# Side-chain edits in a minibinder for a bacterial thioredoxin domain-containing protein

A phenylalanine in a loop, with an arginine two positions away on either side, marks this site on a bacterial thioredoxin domain-containing protein. Nearby strands and the target's N-terminal tail complete the surface facing a helical, 70-residue minibinder. All structures and outcomes here are computed rather than measured, so the effects on binding may be mistaken.

Target sequence: MSAPPIRATYTLVDHDDRAVTEASYRGRWQLVQFGFTGCRVVCPRALAKLSGVLDEVDAVAGADALVPLYITVDPERDSPEVLKAFLAGSHPRFTGLTGTTAQVEAAKSSFRIFTRRRAAPEGYDVAHTAITYLLDPEGRPARHWADTVDGPVLRDDLIGLLEPAG

Starting binder: NVELKDLQKELSKEDALFIVELAFSQSKDEAKQKEVIASFIELFFGPEEDEEYQKMSKLMDKLFEEYKNQ

Predicted starting complex, target first:
Amino acid sequence: MSAPPIRATYTLVDHDDRAVTEASYRGRWQLVQFGFTGCRVVCPRALAKLSGVLDEVDAVAGADALVPLYITVDPERDSPEVLKAFLAGSHPRFTGLTGTTAQVEAAKSSFRIFTRRRAAPEGYDVAHTAITYLLDPEGRPARHWADTVDGPVLRDDLIGLLEPAG
Amino acid sequence: NVELKDLQKELSKEDALFIVELAFSQSKDEAKQKEVIASFIELFFGPEEDEEYQKMSKLMDKLFEEYKNQ
């Protein structure tokens, strides 16, 4: 038995207000992480790991081979401007993606991201599936990892995937 | 308190199977596979002592064993 494959399609807006889809980056691999700017512990930890991995991957494969994307699960609070400011400070390698609630829900469904709102001191928090995705240069799903994957394992996997396939 | 019916509706058998497959893809070590699944359950359904965690854990354990033995 196996689950149906993820589709990994999206129609969103980047943090510079440009419309993008999974086809917008044709010719380059896409590293996709879901999260949001209000996430206090899990998302900062994941982004720190990924930023470190990306530094190592860029050193081997060049920075043009891979497009790191951070897709919000909280579009109501994460406008393009909010995402841009959030990423520029600590994780400038990433491009933030947001959109309407309907657009973000469609992307979540396409990647099989499950989310659940919970009450929090600042209004609400969003529990979300912690998975890192890789799309190939045609925008098709190539691989994914649980957030618990070790940085060196993810690095080696990415280098192996990026180098041979060119 | 989220109703169990609503949780089951949003987390289909296919979505649960996707998480099990993910766990197997990350390691061949069964203990590590179970850690991935436990982290997922705790993230959405609360800590291990919660009723929601326990119910979901039993469902995921059944699916894990079915997947392992296929």
């Amino acid at each position: 038995m196996s689950a149906p494959p993820i589709r990994a399609t999206y129609t969103l807006v980047d943090h510079d207000d440009r419309a993008v889809t999974e086809a917008s980056y044709r010719g380059r691999w896409q590293l996709v992480q879901f999260g949001f700017t209000g996430c206090r512990v899990v998302c900062p930890r994941a982004l720190a790991k990924l930023s470190g991995v990306l530094d190592e991957v860029d050193a081997v494969a060049g920075a043009d081979a891979l497009v790191p994307l951070y897709i919000t699960v909280d579009p109501e609070r994460d406008s393009p401007e909010v995402l841009k400011a959030f990423l520029a400070g600590s994780h400038p390698r990433f491009t933030g993606l947001t959109g309407t609630t309907a657009q973000v829900e469609a992307a979540k469904s396409s990647f099989r991201i499950f989310t659940r709102r919970r009450a929090a001191p600042e209004g609400y928090d969003v529990a979300h599936t912690a998975i890192t995705y890789l799309l190939d240069p045609e925008g098709r799903p190539a691989r994914h990892w649980a957030d618990t994957v070790d940085g060196p394992v993810l690095r080696d996997d990415l280098i192996g995937l990026l180098e041979p396939a060119g | 308190n989220v109703e169990l019916k609503d949780l089951q509706k949003e987390l289909s058998k296919e979505d649960a199977l996707f998480i099990v497959e993910l766990a197997f893809s990350q390691s061949k070590d069964e203990a590590k596979q179970k850690e991935v699944i436990a982290s997922f359950i705790e993230l959405f359904f609360g800590p291990e002592e919660d009723e929601e965690y326990q119910k979901m854990s039993k469902l995921m354990d059944k699916l894990f064993e079915e997947y392992k033995n296929q």

At the start, target F114 meets binder E10, L11 and F44. The binder's second helix runs past the target's tail and its H144–A146 strand, while binder D15 and E52 form salt bridges with target R112 and R116, respectively.

## Variant 1: L17Q

L17Q ranks about level with the start, which remains the running best. In the binder's second helix, leucine lies against target M1, S2 and A3, whereas the polar glutamine retains only A3. Broad nonpolar contact with the tail appears dispensable here.

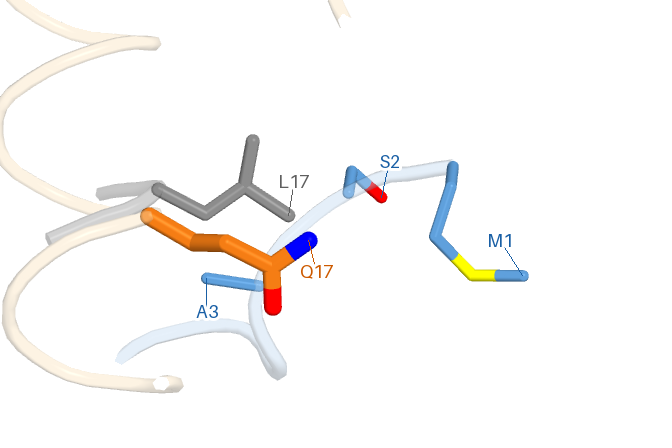
L17Q beside target M1, S2 and A3, with the old side chain gray, the new one orange and target residues blue. Only one of the repeated predictions is pictured each time, with dashes for its possible hydrogen bonds; the description keeps to bonds found in a majority of the models.

## Variant 2: Q26S

Q26S leaves the ranking essentially unchanged and is not kept. Glutamine, further along the second helix, rests on target W145 and A146 and hydrogen-bonds to the A146 backbone. The shorter serine only grazes A146. Binder F40 picks up target T129 as F44 loses T115, but the contacts do not clearly explain the tolerance.

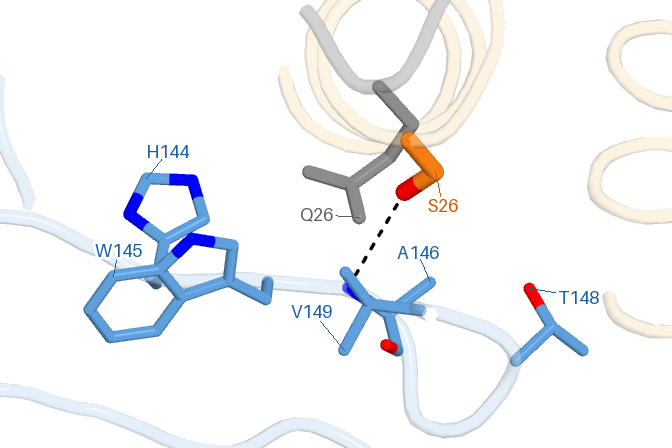
Q26S with target H144, W145, A146, T148 and V149.

## Variant 3: Q70Y

With Q70Y, the design ranks much as before, so the start stays. Both versions of the binder's last residue touch target M1 and hydrogen-bond to its backbone, suggesting that the ring adds little. A new bond from the backbone of binder E14 to target R112 brings no evident benefit.

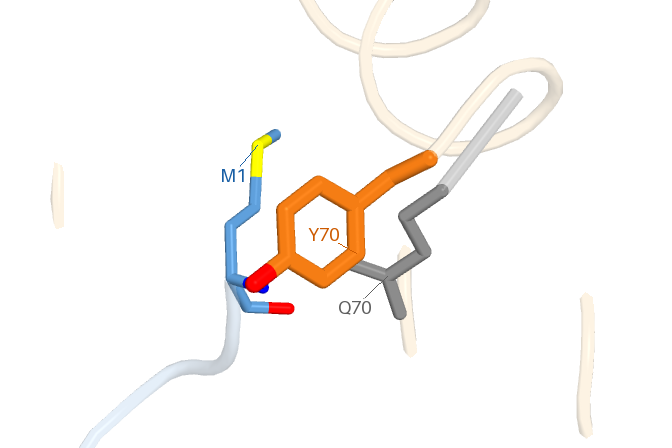
Q70Y next to target M1.

## Variant 4: L43R and Q70V

Together, L43R and Q70V rank neither better nor worse, and both are dropped. In the third helix, L43 bonds through its backbone to target R118. Arginine instead lies against target V42 and A130 and forms a salt bridge with D147. At position 70, valine gives up the contacts with target M1. The edits may offset each other, or each may matter little.

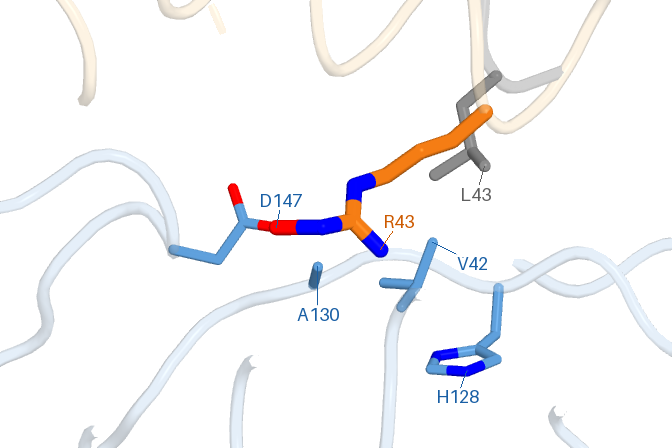
L43R among target V42, H128, A130 and D147.

## Variant 5: L43N

L43N ranks better and becomes the running best. The backbone bond to target R118 gives way to a hydrogen bond with target D147. Asparagine's amide can donate to a carboxylate, which leucine's side chain cannot. Since arginine also reaches D147 without a net gain in its paired variant, a compact polar group may be what suits this spot.

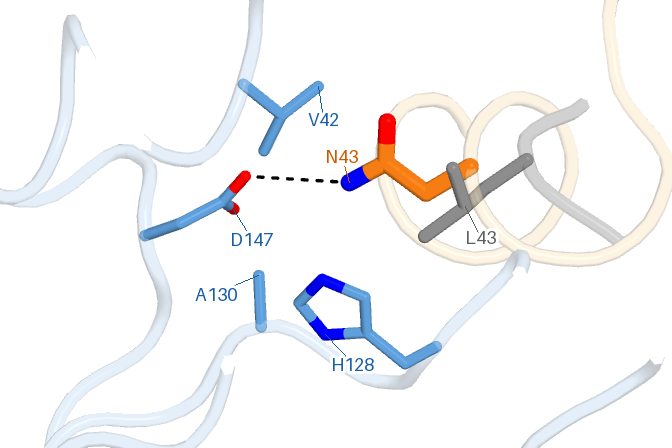
L43N with target V42, H128, A130 and D147.

## Variant 6: Q8R

Q8R makes no appreciable difference to the ranking and is set aside. In the running best, this first-helix glutamine leans on target R116, while arginine finds no lasting partner. Like charges may keep the two arginines apart, but the lost contact seems unimportant.

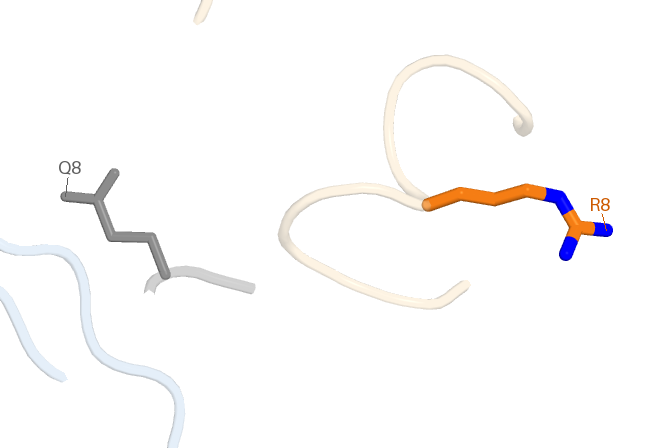
Q8R, with the old binder overlaid on the new pose and no target residue near enough to draw.

## Variant 7: L4K

The L4K variant ranks alongside the running best, so leucine stays. L4, early in the first helix, touches target R117, and lysine lets that contact go. As at position 8, the predictions tolerate losing contact with a target arginine.

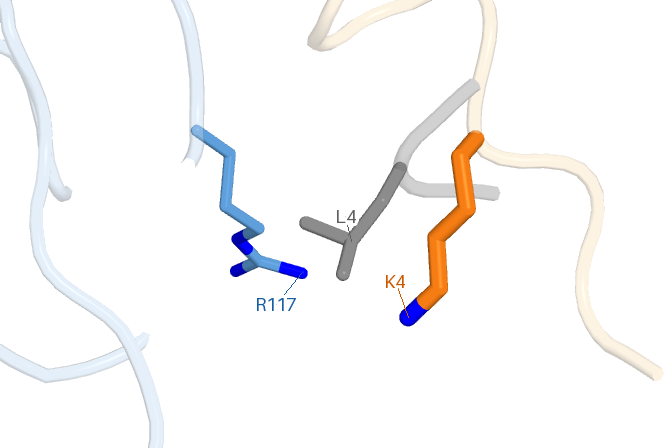
L4K near target R117.

## Variant 8: E21F

E21F ranks worse and is discarded. Glutamate in the second helix hydrogen-bonds to target S2 and the backbone of A3. Phenylalanine spreads across target M1 through P4 but makes neither bond. Binder L17 also loses S2 and A3, although Q26 gains a bond to the target H144 backbone. The rigid ring may disturb how the tail sits against the helix.

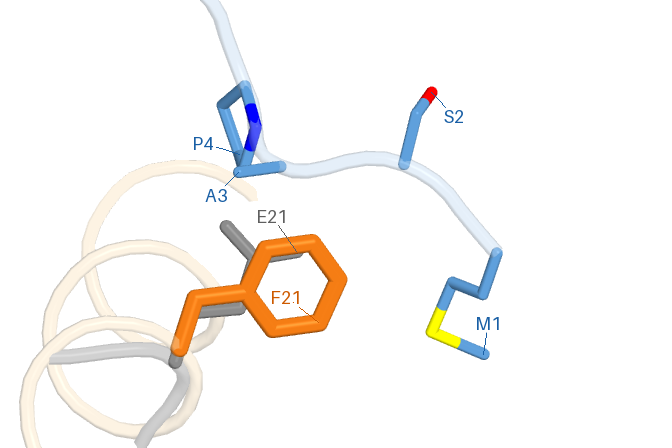
E21F beside target M1, S2, A3 and P4.

## Variant 9: L17Y

The ranking holds steady with L17Y, which is not carried forward. Tyrosine keeps target M1 but loses leucine's contacts with S2 and A3. Among other shifts, binder F18 trades target H144 for A3 and F114. Together with L17Q, this suggests a permissive position.

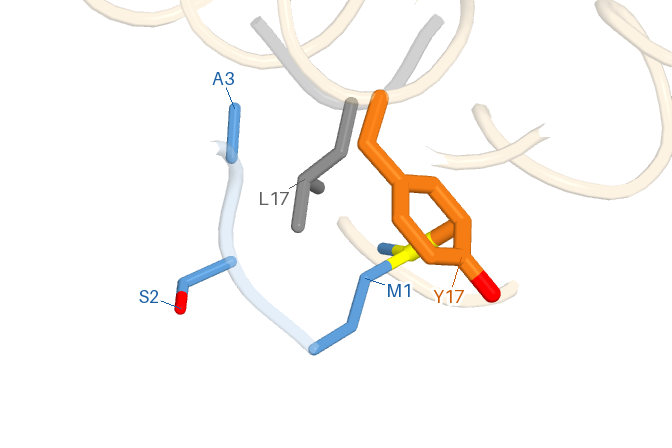
L17Y alongside target M1, S2 and A3.

## Variant 10: E48P

E48P ranks better, joining L43N in the running best. Neither residue has a steady target contact from this loop between the third and fourth helices. Proline restricts the backbone and might settle the loop following binder F44, though that is an inference.

Elsewhere, binder E10 gains target R116, F18 gains F114, and Q26 bonds to the H144 backbone. Binder L17, F18 and L22 lose target A3, H144 and W145, respectively, so the contacts offer no single explanation.

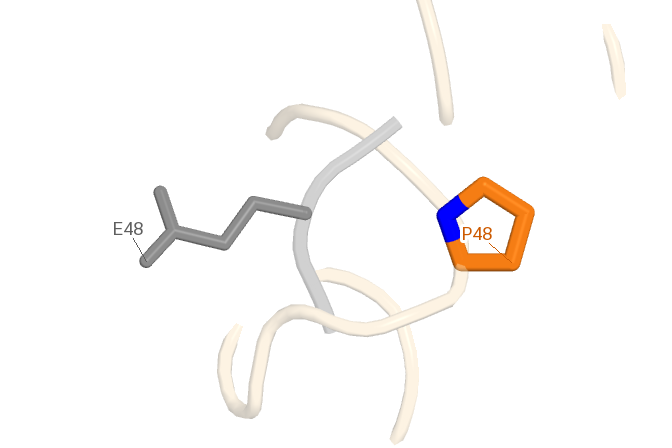
E48P, with the old binder superimposed on the new pose and no target residue within drawing range.

## Variant 11: L22F

With L22F, the design ranks worse, and leucine is retained. From the second helix, L22 sits against target I131 and A146. Phenylalanine keeps both and adds H144 and W145, while binder E21 loses target S2. The ring touches more of the target, but its bulk may keep the helix from seating as well.

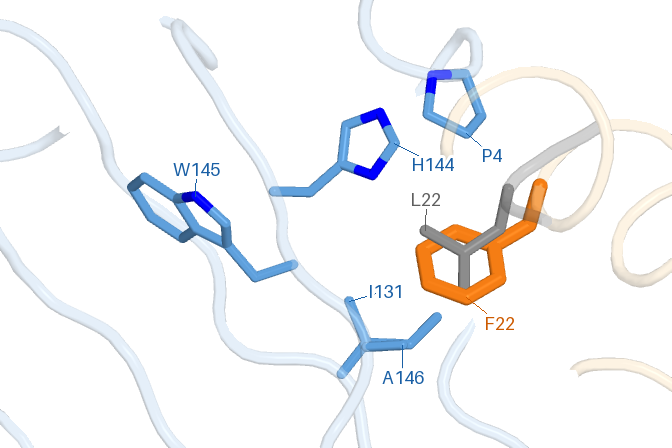
L22F among target P4, I131, H144, W145 and A146.

## Variant 12: Q26N and N43I

The pairing of Q26N and N43I ranks far worse, and neither is kept. In the running best, Q26 bonds to the backbones of target H144 and A146. Asparagine, one carbon shorter, loses those bonds and W145, merely resting on A146.

Binder N43 only brushes the target in the running best's model, so its D147 bond is not constant. Isoleucine contacts target A127 and H128 and restores the backbone bond to R118, but has no polar side chain. Both edits could contribute, and the earlier tolerance of Q26S cautions against blaming position 26 alone.

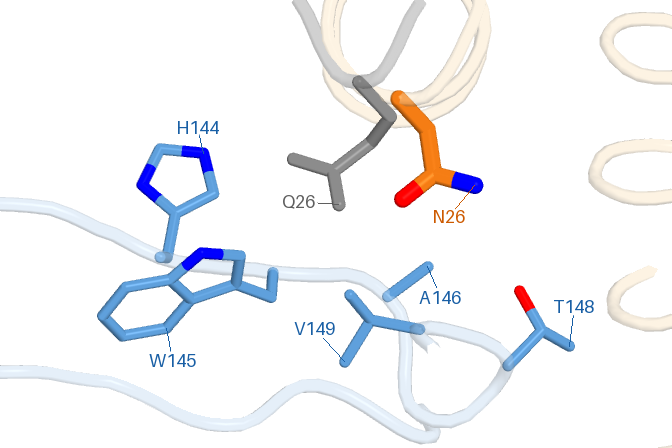
Q26N with target H144, W145, A146, T148 and V149.

## Variant 13: E21D

E21D ranks worse, leaving the running best in place. Glutamate touches target S2 and bonds to the A3 backbone, whereas aspartate simply lies against A3. The charge is the same, so shorter reach is the likelier cause.

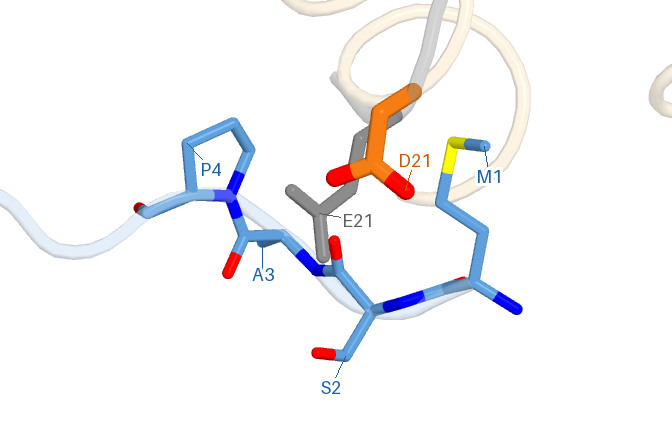
E21D next to target M1, S2, A3 and P4.

## Variant 14: E21R and K55V

Combined, E21R and K55V rank better, and both enter the running best. Arginine exchanges glutamate's contacts with target S2 and A3 for P4, which binder F18 now touches too. Its long aliphatic stem may suit the proline ring, and the A3 bond is evidently not essential.

In the fourth helix, neither K55 nor V55 maintains contact with the target, so any effect there is probably indirect. Neither edit is tested alone, and the gain belongs to the pair.

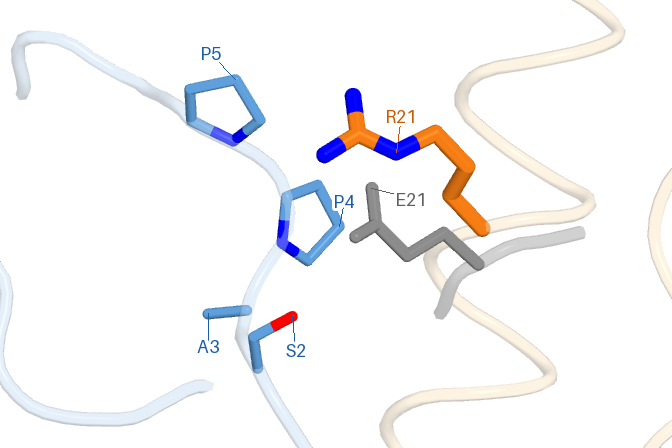
E21R beside target S2, A3, P4 and P5.

## Variant 15: S25W

S25W ranks worse than the running best and is dropped. The small second-helix serine only skims the target's tail and H144, while tryptophan presses against P5 and H144. Binder F18 shifts from target P4 to P5, R21 loses P4, and Q26 loses its bond to the H144 backbone. The large indole appears to make room for itself at its neighbors' expense.

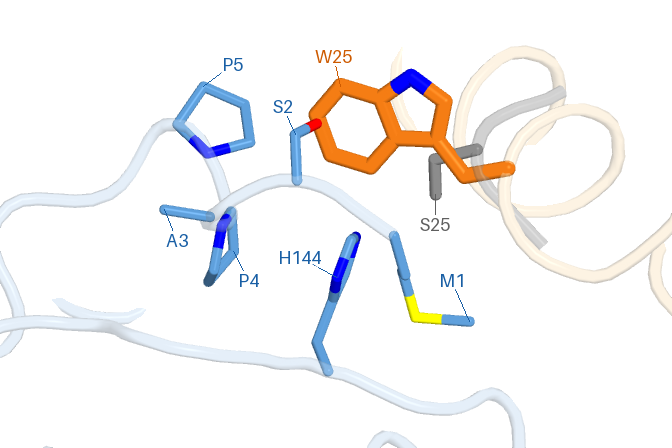
S25W with target M1 through P5 and H144.

## Variant 16: F44Q

The F44Q variant ranks worse, so phenylalanine stays. From the third helix, its ring covers target F114, T115, R116, A127 and H128. Glutamine preserves the backbone bond to R116 and adds bonds to the backbones of H128 and T129, but its packing shrinks to H128. The new polar bonds apparently cannot replace broad aromatic coverage.

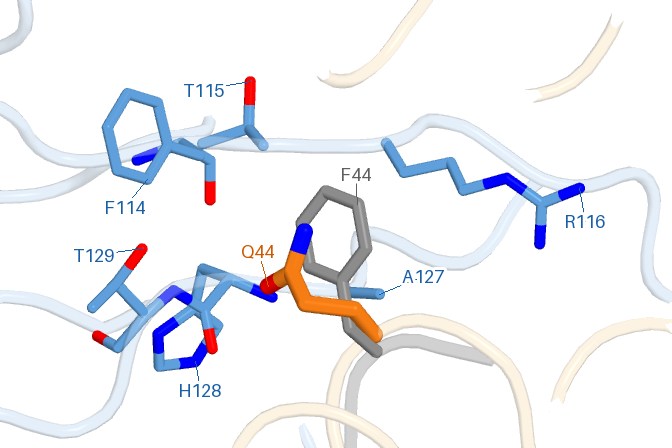
F44Q among target F114, T115, R116, A127, H128 and T129.

## The final design

The overall best is variant 14, carrying E21R, L43N, E48P and K55V. It ranks far better than the start, and its interface is predicted with confidence.

Final binder: NVELKDLQKELSKEDALFIVRLAFSQSKDEAKQKEVIASFIENFFGPPEDEEYQVMSKLMDKLFEEYKNQ

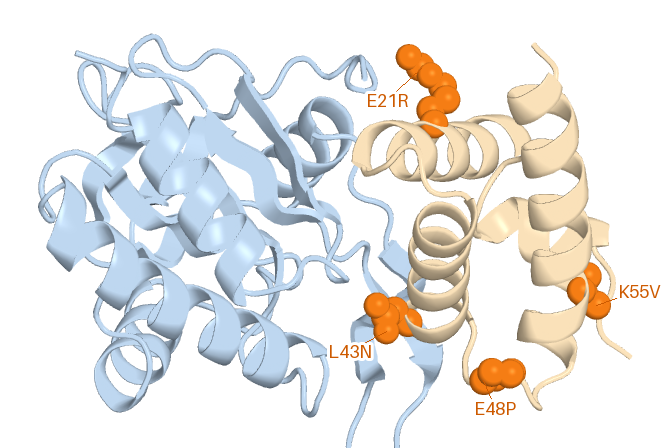
The whole final complex, with the target pale blue, the binder pale orange and side chains that differ from the start as orange spheres.

## What this target wants from a binder

The predictions favor a nonpolar cluster around target F114, supplied by binder L11, F18, I19, F40 and F44. Of these, only position 44 is tested, and there the aromatic ring outranks an amide. Acidic residues border the cluster, with binder D15 pairing with target R112, and E10 and E52 with R116, though their contributions are untested.

Near target D147, the predictions favor a compact hydrogen-bond donor, asparagine, at binder position 43. Against target I131 and H144, leucine at 22 is preferred to phenylalanine. Glutamine at 26 reaches the target's strand backbone, although serine is tolerated in the starting design. Proline at 48 helps without steady target contact, and arginine at 21, facing target P4, is favored in combination with valine at 55.

Binder positions 4, 8, 17 and 70 seem tolerant of the edits tried. The predictions argue against bulky aromatics at 21, 22 and 25, aspartate at 21, glutamine at 44, and especially Q26N combined with N43I. Along the second helix, fitting the available space appears to matter more than touching more of the target.